User: The target is a bacterial EVE domain-containing protein: MSHWLFKSEPSTWGWKDQMAKGDAGEEWDGVRNYQARNFMRQMQVGDRGFFYHSQKEKAIVGIVEVIAPAHPDSTTDDDRWECVNIKAVCPVKTPVTLAMIKADPRLAEMVLVRSSRLSVQPVEPAEWAVICDMAGVPDL

The starting design is an antibody Fv: VH: DVKLQESGGGLVQPGGSLKLSCAASGFTFSKKELSWVRQTPEKRLEWVAYIGVPPSITYYPDTVKGRFTISRDNAKNTLYLQMNSLKEDTAMYYCARVGKEERKHNALDVWGAGTTVTVSS VL: DIQMTQSPSSLSASLGGKVTITCKASQDVYSRVAWYQHKPGKGPRLLIHYASDLQPGIPSRFSGSGSGRDYSFSISNLEPEDIATYYCLQYFAPLTFGGGTKLEIK

This is the structural model for those sequences.
Amino acid sequence: MSHWLFKSEPSTWGWKDQMAKGDAGEEWDGVRNYQARNFMRQMQVGDRGFFYHSQKEKAIVGIVEVIAPAHPDSTTDDDRWECVNIKAVCPVKTPVTLAMIKADPRLAEMVLVRSSRLSVQPVEPAEWAVICDMAGVPDL
Amino acid sequence: DVKLQESGGGLVQPGGSLKLSCAASGFTFSKKELSWVRQTPEKRLEWVAYIGVPPSITYYPDTVKGRFTISRDNAKNTLYLQMNSLKEDTAMYYCARVGKEERKHNALDVWGAGTTVTVSS
Amino acid sequence: DIQMTQSPSSLSASLGGKVTITCKASQDVYSRVAWYQHKPGKGPRLLIHYASDLQPGIPSRFSGSGSGRDYSFSISNLEPEDIATYYCLQYFAPLTFGGGTKLEIK
């Protein structure tokens, strides 16, 4: 079981939007970066991820689950681009900010810290556990 | 021209079943999400089913959950609605395409002309 | 479920005039509101999405506005072809429609 992190600008698609879709979830469309697309190709149904608000907030605010594997992105006719579907699982109890992550030496090698522009990225099992504890949610 | 055309409506007895079809043309059907919406005799519009790009992604309101099944055949560019245990389901049934702009726009942007289902004893 | 309370239920107005229809959501829908025109024998036609964004090919005499729970839709310079029933839709959560407004032109 693999763990991921999904970045979104809350003005475009925020946690409230993801929650409102319920169990139907939503395509994680609009990704135009090969590295992020390749990570989505590795995802399996049931994988869990962090929902991260980018821009001003810069914080993990929720937990999501992959509900469909990579498939053509419905927002383009260009077949190079693919997306997964995700649904909201639960909000975190405490938002975990980028500043909190950077301050924790256990998270120093996290992709979020080292690759600020990568909108879909893997999270190692030990990193996942630390962040879930900081966020006040069970290690799912 | 983007077009949706429903068929398969008719008169059915309570407890009966009916399968509606929606033929699509003018767009890449397999890349679009779709819904069924019905208009009751009181002229209310009610959403009744949603299907994602992966056909396994489906969603229903409680009023029809367990009785209606949405499905798609991407090779035939056709959307379906299987309706079972019909009761208070008399309506004009429309198929509709979900409009998308990187999660910004999930309104139904193209509709068919509808097909009438009448449930009467 | 999010309720959309649309008013008025019917309207009568003169050619060349202006009408305004409102929808109030039972909770914030963050501008995820669309407006539809529906004529007998045809499917609904999407006019406006995201509260104020006009669909391609829709005349600029149609307009929408609002935020939060309160949304408005207006038609200016009314024409005979505008005789129809109009519906709002929220698509923030599972889809729900307003009750509709039947427009007649004298």

How does it sit on the target?

Reply: Every structure and outcome here is a model's prediction, untested by experiment. Numbering is sequential along each chain; binder residues carry HC (heavy chain) or LC (light chain), and unprefixed residues are the target's.

The HC faces acidic loops. HC Lys100 forms salt bridges with Glu26, Glu27 and Asp29, and HC Lys31 with Asp79, while HC Glu33 lies near Glu26 and Glu27. CDR-H2 rests against Ala24, Ile67, Ala68 and His71. The LC meets a helix, where LC Phe92 covers Lys16, Asp17 and Ala20, and LC Arg32 pairs with Asp17. This design is the first reference, the best so far against which each variant is compared.

User: What does HC T28E + HC Y50F do?

Reply: The model makes this variant much less likely to bind, and finds no reliable pose. HC Thr28 grazes Asp77, so glutamate there could be repelled. HC Tyr50, which rests on Ala24, also loses its hydroxyl. Either change could be responsible.

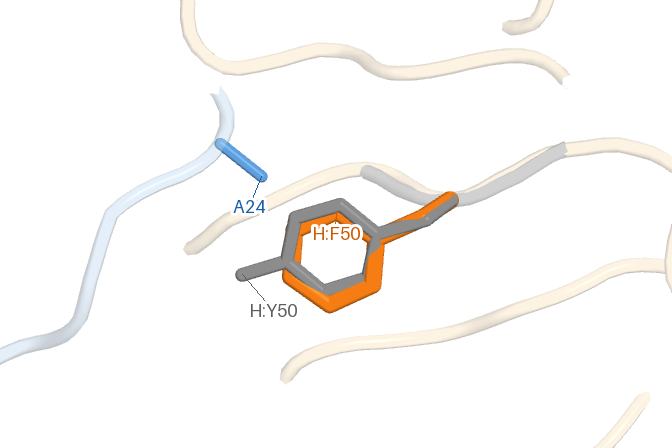
HC Y50F near Ala24, laid onto the reference pose, with the old side chain gray, the new one orange and target residues blue. The close-ups each come from a single predicted structure, whose polar contacts are dashed; the description keeps to bonds found in a majority of the models.

User: And HC K31Q + HC K104H?

Reply: Binding is predicted to be much less likely, with no dependable pose. Glutamine cannot keep the HC Lys31 salt bridge to Asp79. HC Lys104 has no stable contact, but mostly neutral histidine removes another positive charge facing an acidic surface, which may add to the cost.

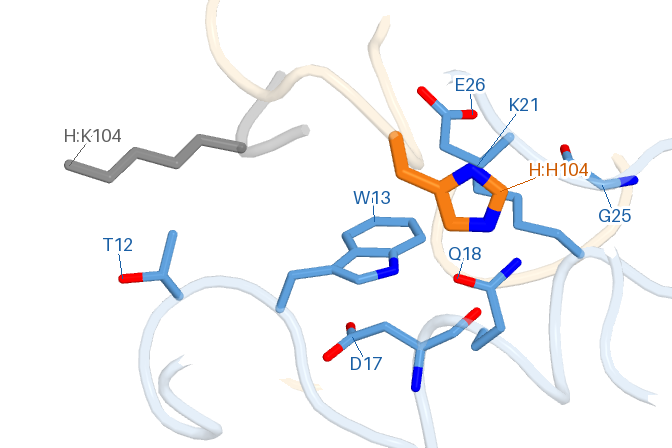
HC K104H laid onto the reference pose, near Trp13, Asp17, Lys21 and Glu26.

User: What about HC I57T?

Reply: By the model, it is far less likely to bind, and its placement becomes uncertain. HC Ile57 lies against Ile67 and Ala68. Threonine is smaller and polar, so it probably covers this hydrophobic patch poorly.

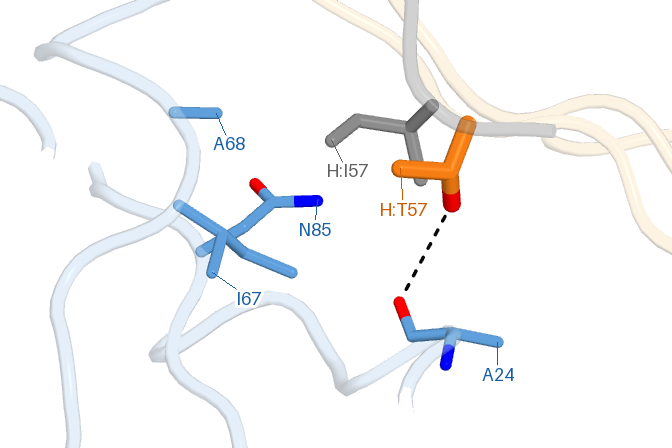
HC I57T with Ala24, Ile67, Ala68 and Asn85.

User: How does HC R103E + LC R32G fare?

Reply: It is much less likely to bind, according to the model, which cannot place it with confidence. HC Arg103 only brushes Trp13, but glutamate reverses its charge near an acidic loop. Glycine removes the LC Arg32 salt bridge to Asp17 and may loosen CDR-L1. The two effects cannot be separated.

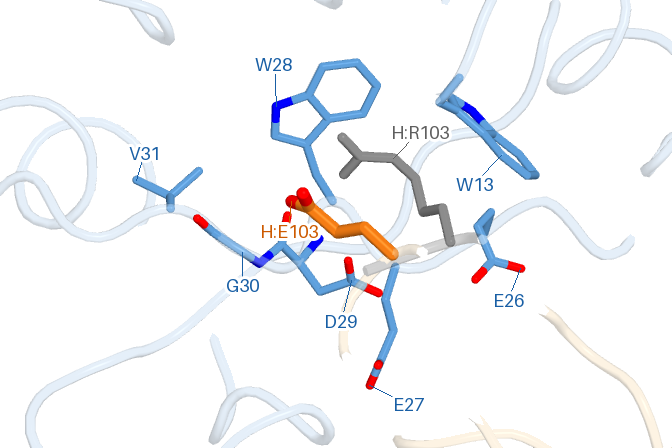
HC R103E laid onto the reference pose, near Trp13, Glu26, Glu27, Trp28 and Asp29.

User: What happens with HC T28K + HC E33Q?

Reply: The model finds it more likely to bind, so it becomes the reference. Where threonine only grazed Asp77, HC Lys28 lies against it and hydrogen-bonds to its backbone. HC Gln33 replaces a negative charge near Glu26 and Glu27 with an amide that hydrogen-bonds to Glu26. Both changes plausibly suit the acidic surface, though their shares are unknown.

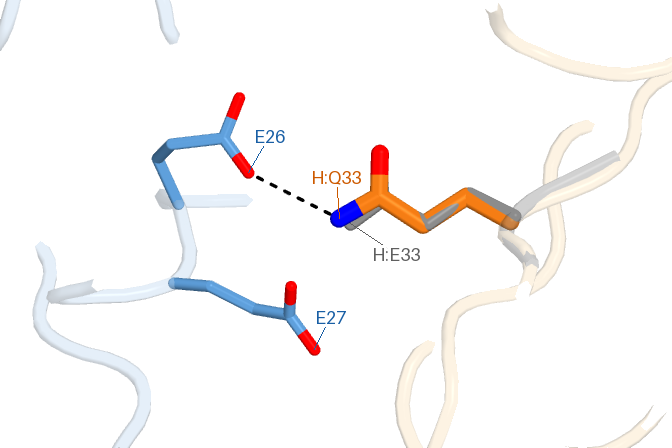
HC E33Q with Glu26 and Glu27.

User: And LC R32K + LC Y91T?

Reply: This variant is more likely to bind, by the model, and both changes carry forward into a new reference. Local contacts do not explain it: LC Lys32 loses the Asp17 salt bridge, and LC Thr91 loses the backbone hydrogen bond to Lys21. HC Gln33 also releases Glu26. However, HC Lys104 now meets Trp13, bonds to the Glu27 backbone and pairs with Asp29, so the smaller side chains may let CDR-H3 settle differently.

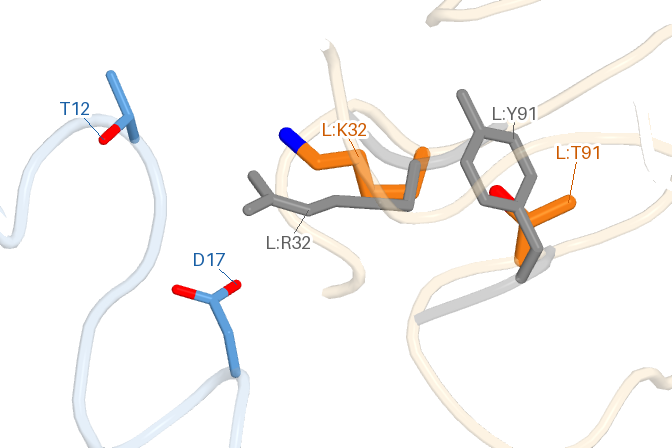
LC R32K + LC Y91T with Thr12 and Asp17.

User: What does LC F92Q do?

Reply: The predicted likelihood of binding is about the same, and the reference stays. LC Gln92 keeps the Ala20 contact, leaves Lys16 and hydrogen-bonds to Asp17, apparently a fair exchange for the ring's packing. Meanwhile HC Arg103 takes over from HC Lys104 at Trp13.

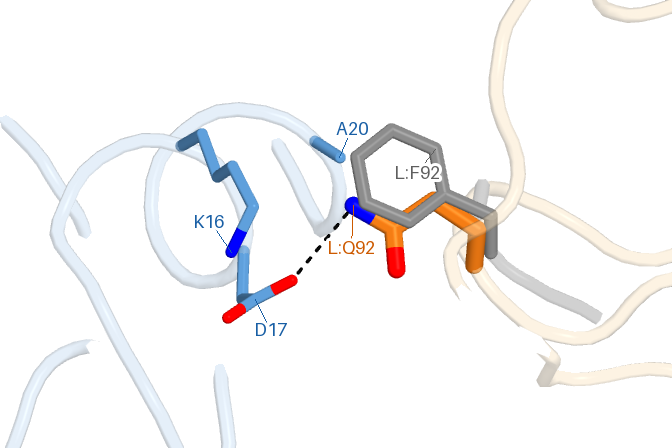
LC F92Q with Lys16, Asp17 and Ala20.

User: What about HC V53K + HC K100S?

Reply: The model rates it much less likely to bind. HC Lys53 trades valine's packing on His71 for a salt bridge to Glu27 and hydrogen bonds to His71, Pro72 and Asn85. But HC Ser100 only skims Ser74 and Thr75, giving up the bridges to Glu26, Glu27 and Asp29, and HC Lys104 loses its hold too. The new lysine seems a poor substitute for one centered in the acidic cluster.

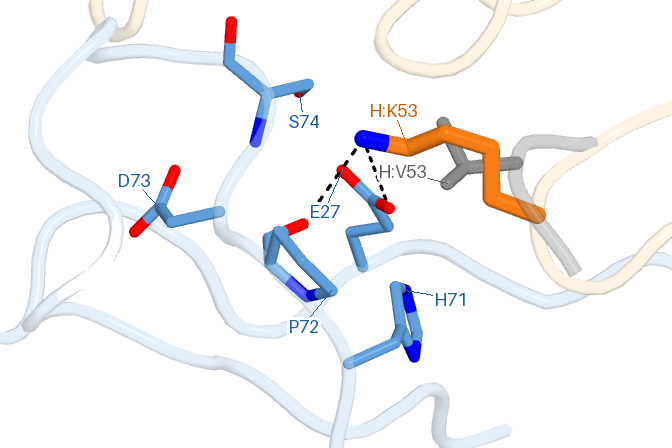
HC V53K with Glu27, His71, Pro72, Asp73 and Ser74.

User: And HC H105D + LC F92W?

Reply: Binding becomes less likely in the model. HC His105 touches Trp13 and hydrogen-bonds to Asp17, whereas aspartate makes no lasting contact, perhaps repelled by Asp17. LC Trp92 keeps the packing on Lys16 and Ala20 and hydrogen-bonds to Asp17. That makes the aspartate the likelier cause, although neither change appears alone.

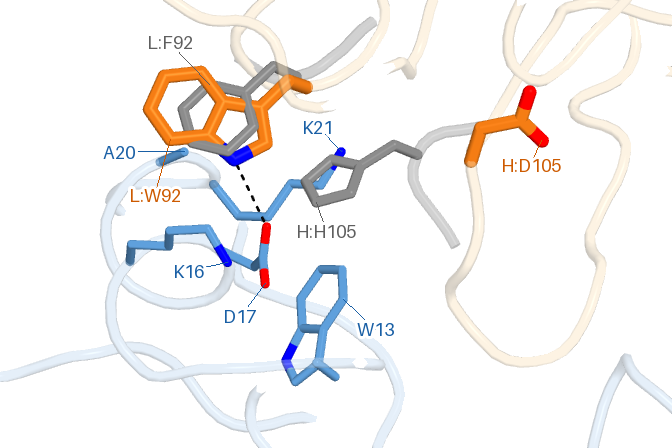
LC F92W + HC H105D with Trp13, Lys16, Asp17, Ala20 and Lys21.

User: How about LC A93Y + LC P94F?

Reply: It is predicted to be far less likely to bind, and no convincing pose emerges. LC Ala93 and LC Pro94 only brush Ala20. Two aromatic rings may crowd this edge of the helix, and replacing proline could reshape CDR-L3.

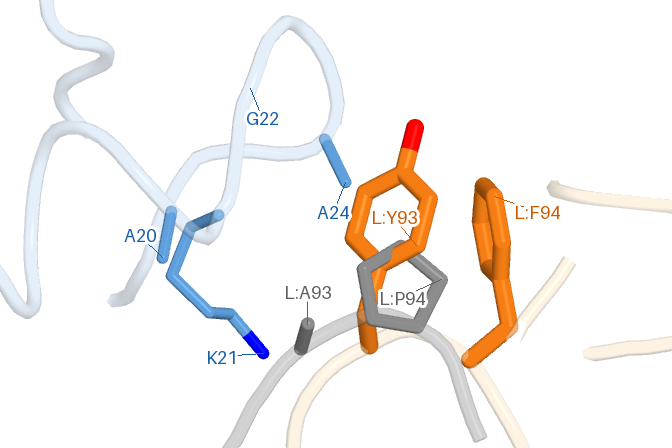
LC A93Y + LC P94F with Ala20, Lys21, Gly22 and Ala24.

User: What happens with HC Y59I?

Reply: By the model, it is less likely to bind. HC Ile59 still touches Ala24, as tyrosine does, but HC Ile57 slips off Ala68, and HC Arg103 replaces HC Lys104 at Trp13. The flat ring may seat CDR-H2 better than a branched side chain.

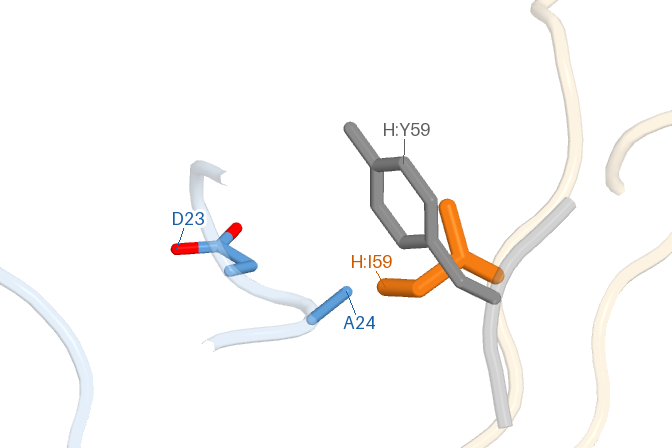
HC Y59I with Asp23 and Ala24.

User: And HC K28R + HC K100Q?

Reply: The model finds binding much less likely. HC Arg28 stays engaged, exchanging lysine's salt bridge with Asp77 for one with Asp79 and bonding to the Asp77 backbone. HC Gln100 has roughly lysine's reach but no charge, and loses the bridges to Glu26, Glu27 and Asp29. Together with the serine variant, this suggests that HC position 100 needs its charge, though both involve a second change.

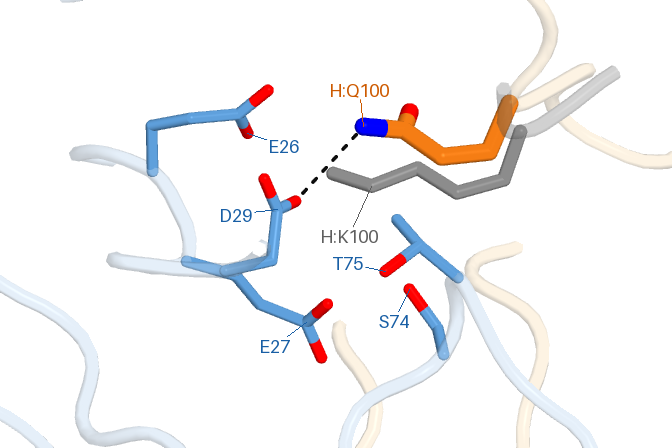
HC K100Q with Glu26, Glu27, Asp29, Ser74 and Thr75.

User: What does LC F92L + LC A93G do?

Reply: This variant is far less likely to bind, by the model. LC Leu92 keeps Asp17 and Ala20 and gains a backbone hydrogen bond to Lys21, but leaves Lys16. LC Gly93 remains barely in contact. Farther away, HC Lys28 loses its Asp77 bridge and HC Pro54 leaves Ala68. Glutamine at LC position 92 also leaves Lys16 without penalty, so a more flexible loop or leucine's different fit may matter more.

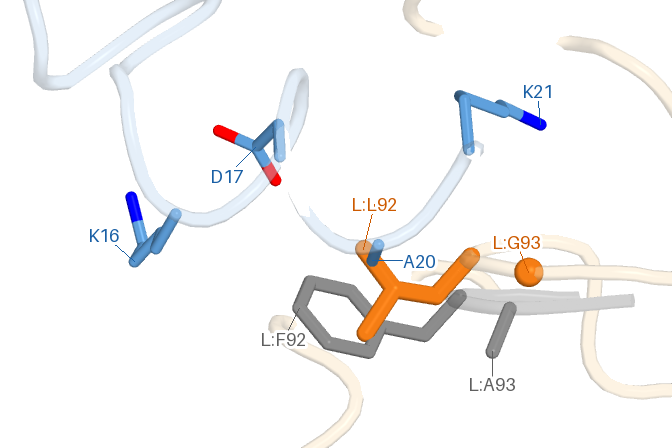
LC F92L + LC A93G with Lys16, Asp17, Ala20 and Lys21.

User: What about HC K31H?

Reply: The model makes it more likely to bind, and it becomes the reference. Lysine bonds to the Thr76 and Asp77 backbones and pairs with Asp79. HC His31 keeps the Thr76 bond, hydrogen-bonds to Asp79 and lays its ring against Pro72, Asp77 and Asp79. HC Lys28 takes over the Asp79 salt bridge, and HC Lys32 reaches the Ser74 backbone. The ring seems to add packing while a neighbor supplies the charge.

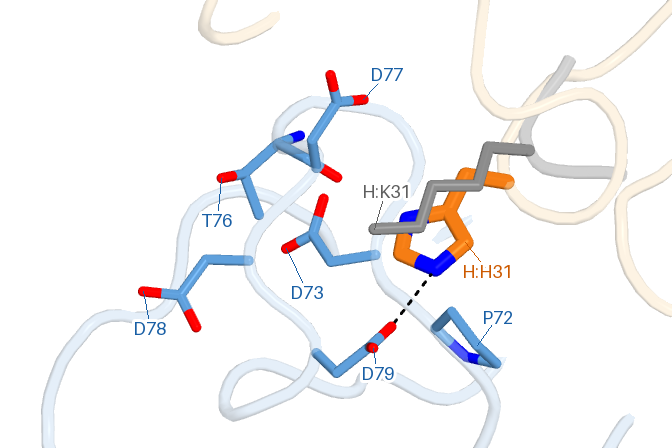
HC K31H with Pro72, Thr76, Asp77 and Asp79.

User: And LC S31D + LC P94G?

Reply: It is about as likely to bind, by the model, so neither change is kept. LC position 31 has no stable contact as serine or aspartate, and LC Gly94 skims Ala20 just as proline does. Both appear peripheral.

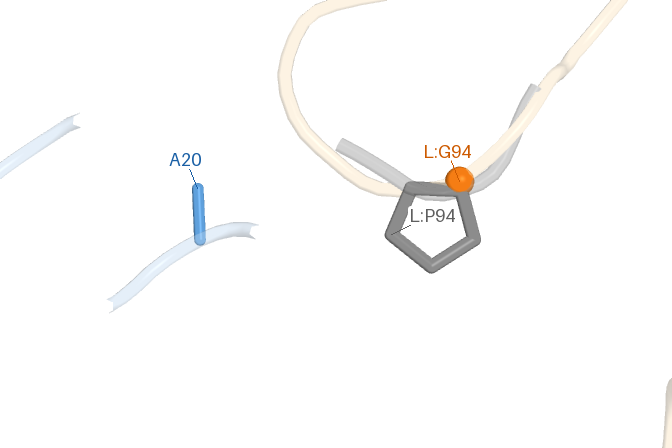
LC P94G with Ala20.

User: How does HC H31R + HC V53M fare?

Reply: Predicted binding is much less likely. HC Arg31 keeps contact with Pro72, Thr76 and Asp77 and forms a salt bridge with Asp79, but HC Lys28 loses its bonds to Asp77 and Asp79. HC Met53 trades packing on His71 for backbone hydrogen bonds to His71 and Asn85. Arginine may compete with its neighbor, or methionine, long like the earlier lysine, may fit valine's place poorly.

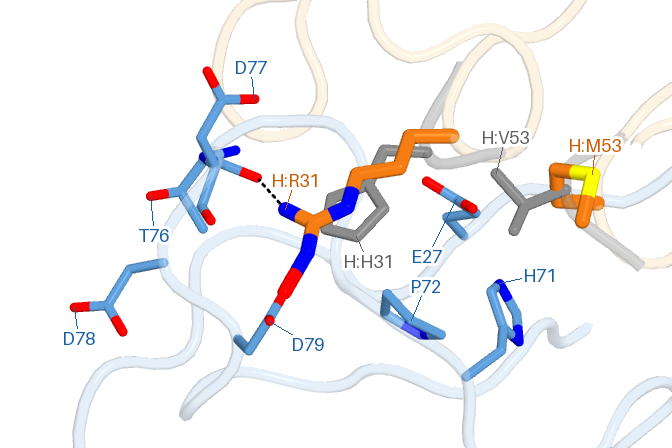
HC H31R + HC V53M with Glu27, His71, Pro72, Thr76, Asp77 and Asp79.

User: What happens with LC A93I?

Reply: By the model, it is much less likely to bind. Alanine just brushes Ala20 and Lys21, whereas LC Ile93 presses against Ala24. With that new contact, LC Thr91 loses a backbone bond to Lys21, LC Phe92 leaves Lys16 and HC Lys100 leaves Thr75. The added bulk probably pushes CDR-L3 out of position.

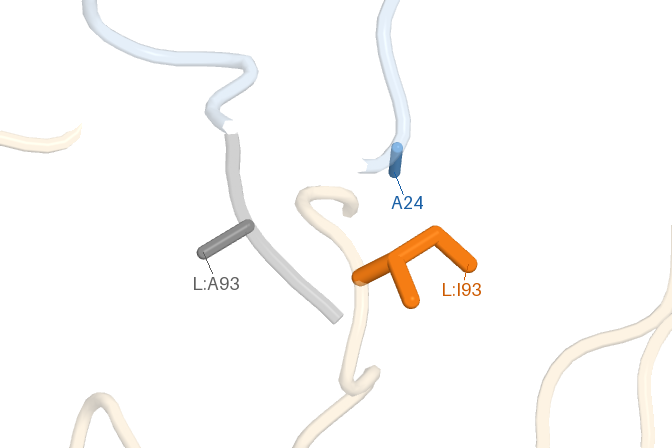
LC A93I with Ala24, the reference binder laid onto the variant's pose.

User: Which design is best overall?

Reply: The one carrying HC T28K + HC K31H + HC E33Q + LC R32K + LC Y91T: VH: DVKLQESGGGLVQPGGSLKLSCAASGFKFSHKQLSWVRQTPEKRLEWVAYIGVPPSITYYPDTVKGRFTISRDNAKNTLYLQMNSLKEDTAMYYCARVGKEERKHNALDVWGAGTTVTVSS VL: DIQMTQSPSSLSASLGGKVTITCKASQDVYSKVAWYQHKPGKGPRLLIHYASDLQPGIPSRFSGSGSGRDYSFSISNLEPEDIATYYCLQTFAPLTFGGGTKLEIK

The model finds it far more likely to bind than the start, with a confident interface. Some contacts lost along the way are back: HC Gln33 bonds to Glu26, LC Lys32 pairs with Asp17, and the LC Thr91 backbone bonds to Lys21.

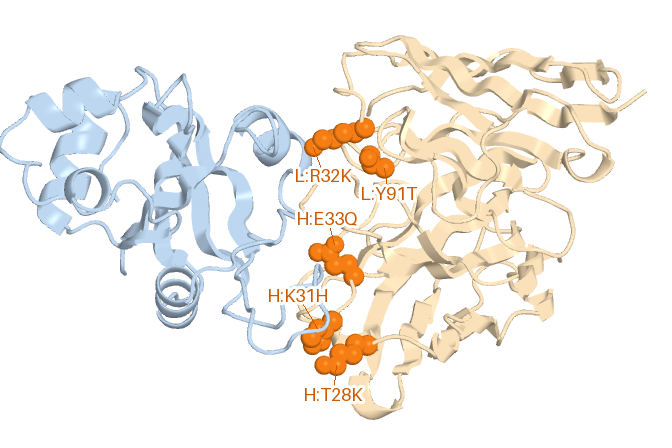
The whole final complex, with the target pale blue, the binder pale orange and side chains that differ from the start as orange spheres.

User: So what does this target want from a binder?

Reply: The predictions favor well-placed positive charge against the acidic loops: HC Lys100 among Glu26, Glu27 and Asp29, and HC Lys28 by Asp77 and Asp79. Beside these, they favor neutral hydrogen-bonding residues, with the HC His31 ring against Pro72 and Asp79, and HC Gln33 at Glu26. HC Arg103 adds packing on Trp13 and Trp28.

CDR-H2 does best with HC Val53 on His71, hydrophobic HC Ile57 on Ile67 and Ala68, and aromatic HC Tyr59 on Ala24. At the helix, the model prefers LC Lys32 and LC Thr91 as a pair, accepts phenylalanine or glutamine at LC position 92, and favors alanine at LC position 93.

The clearest things to avoid are threonine at HC position 57, isoleucine at HC position 59 and bulk at LC position 93. Paired changes also argue against neutralizing HC Lys100, lengthening HC Val53, or placing acidic residues at HC positions 28, 103 and 105. A new contact appears to help only when the rest of the interface stays well seated.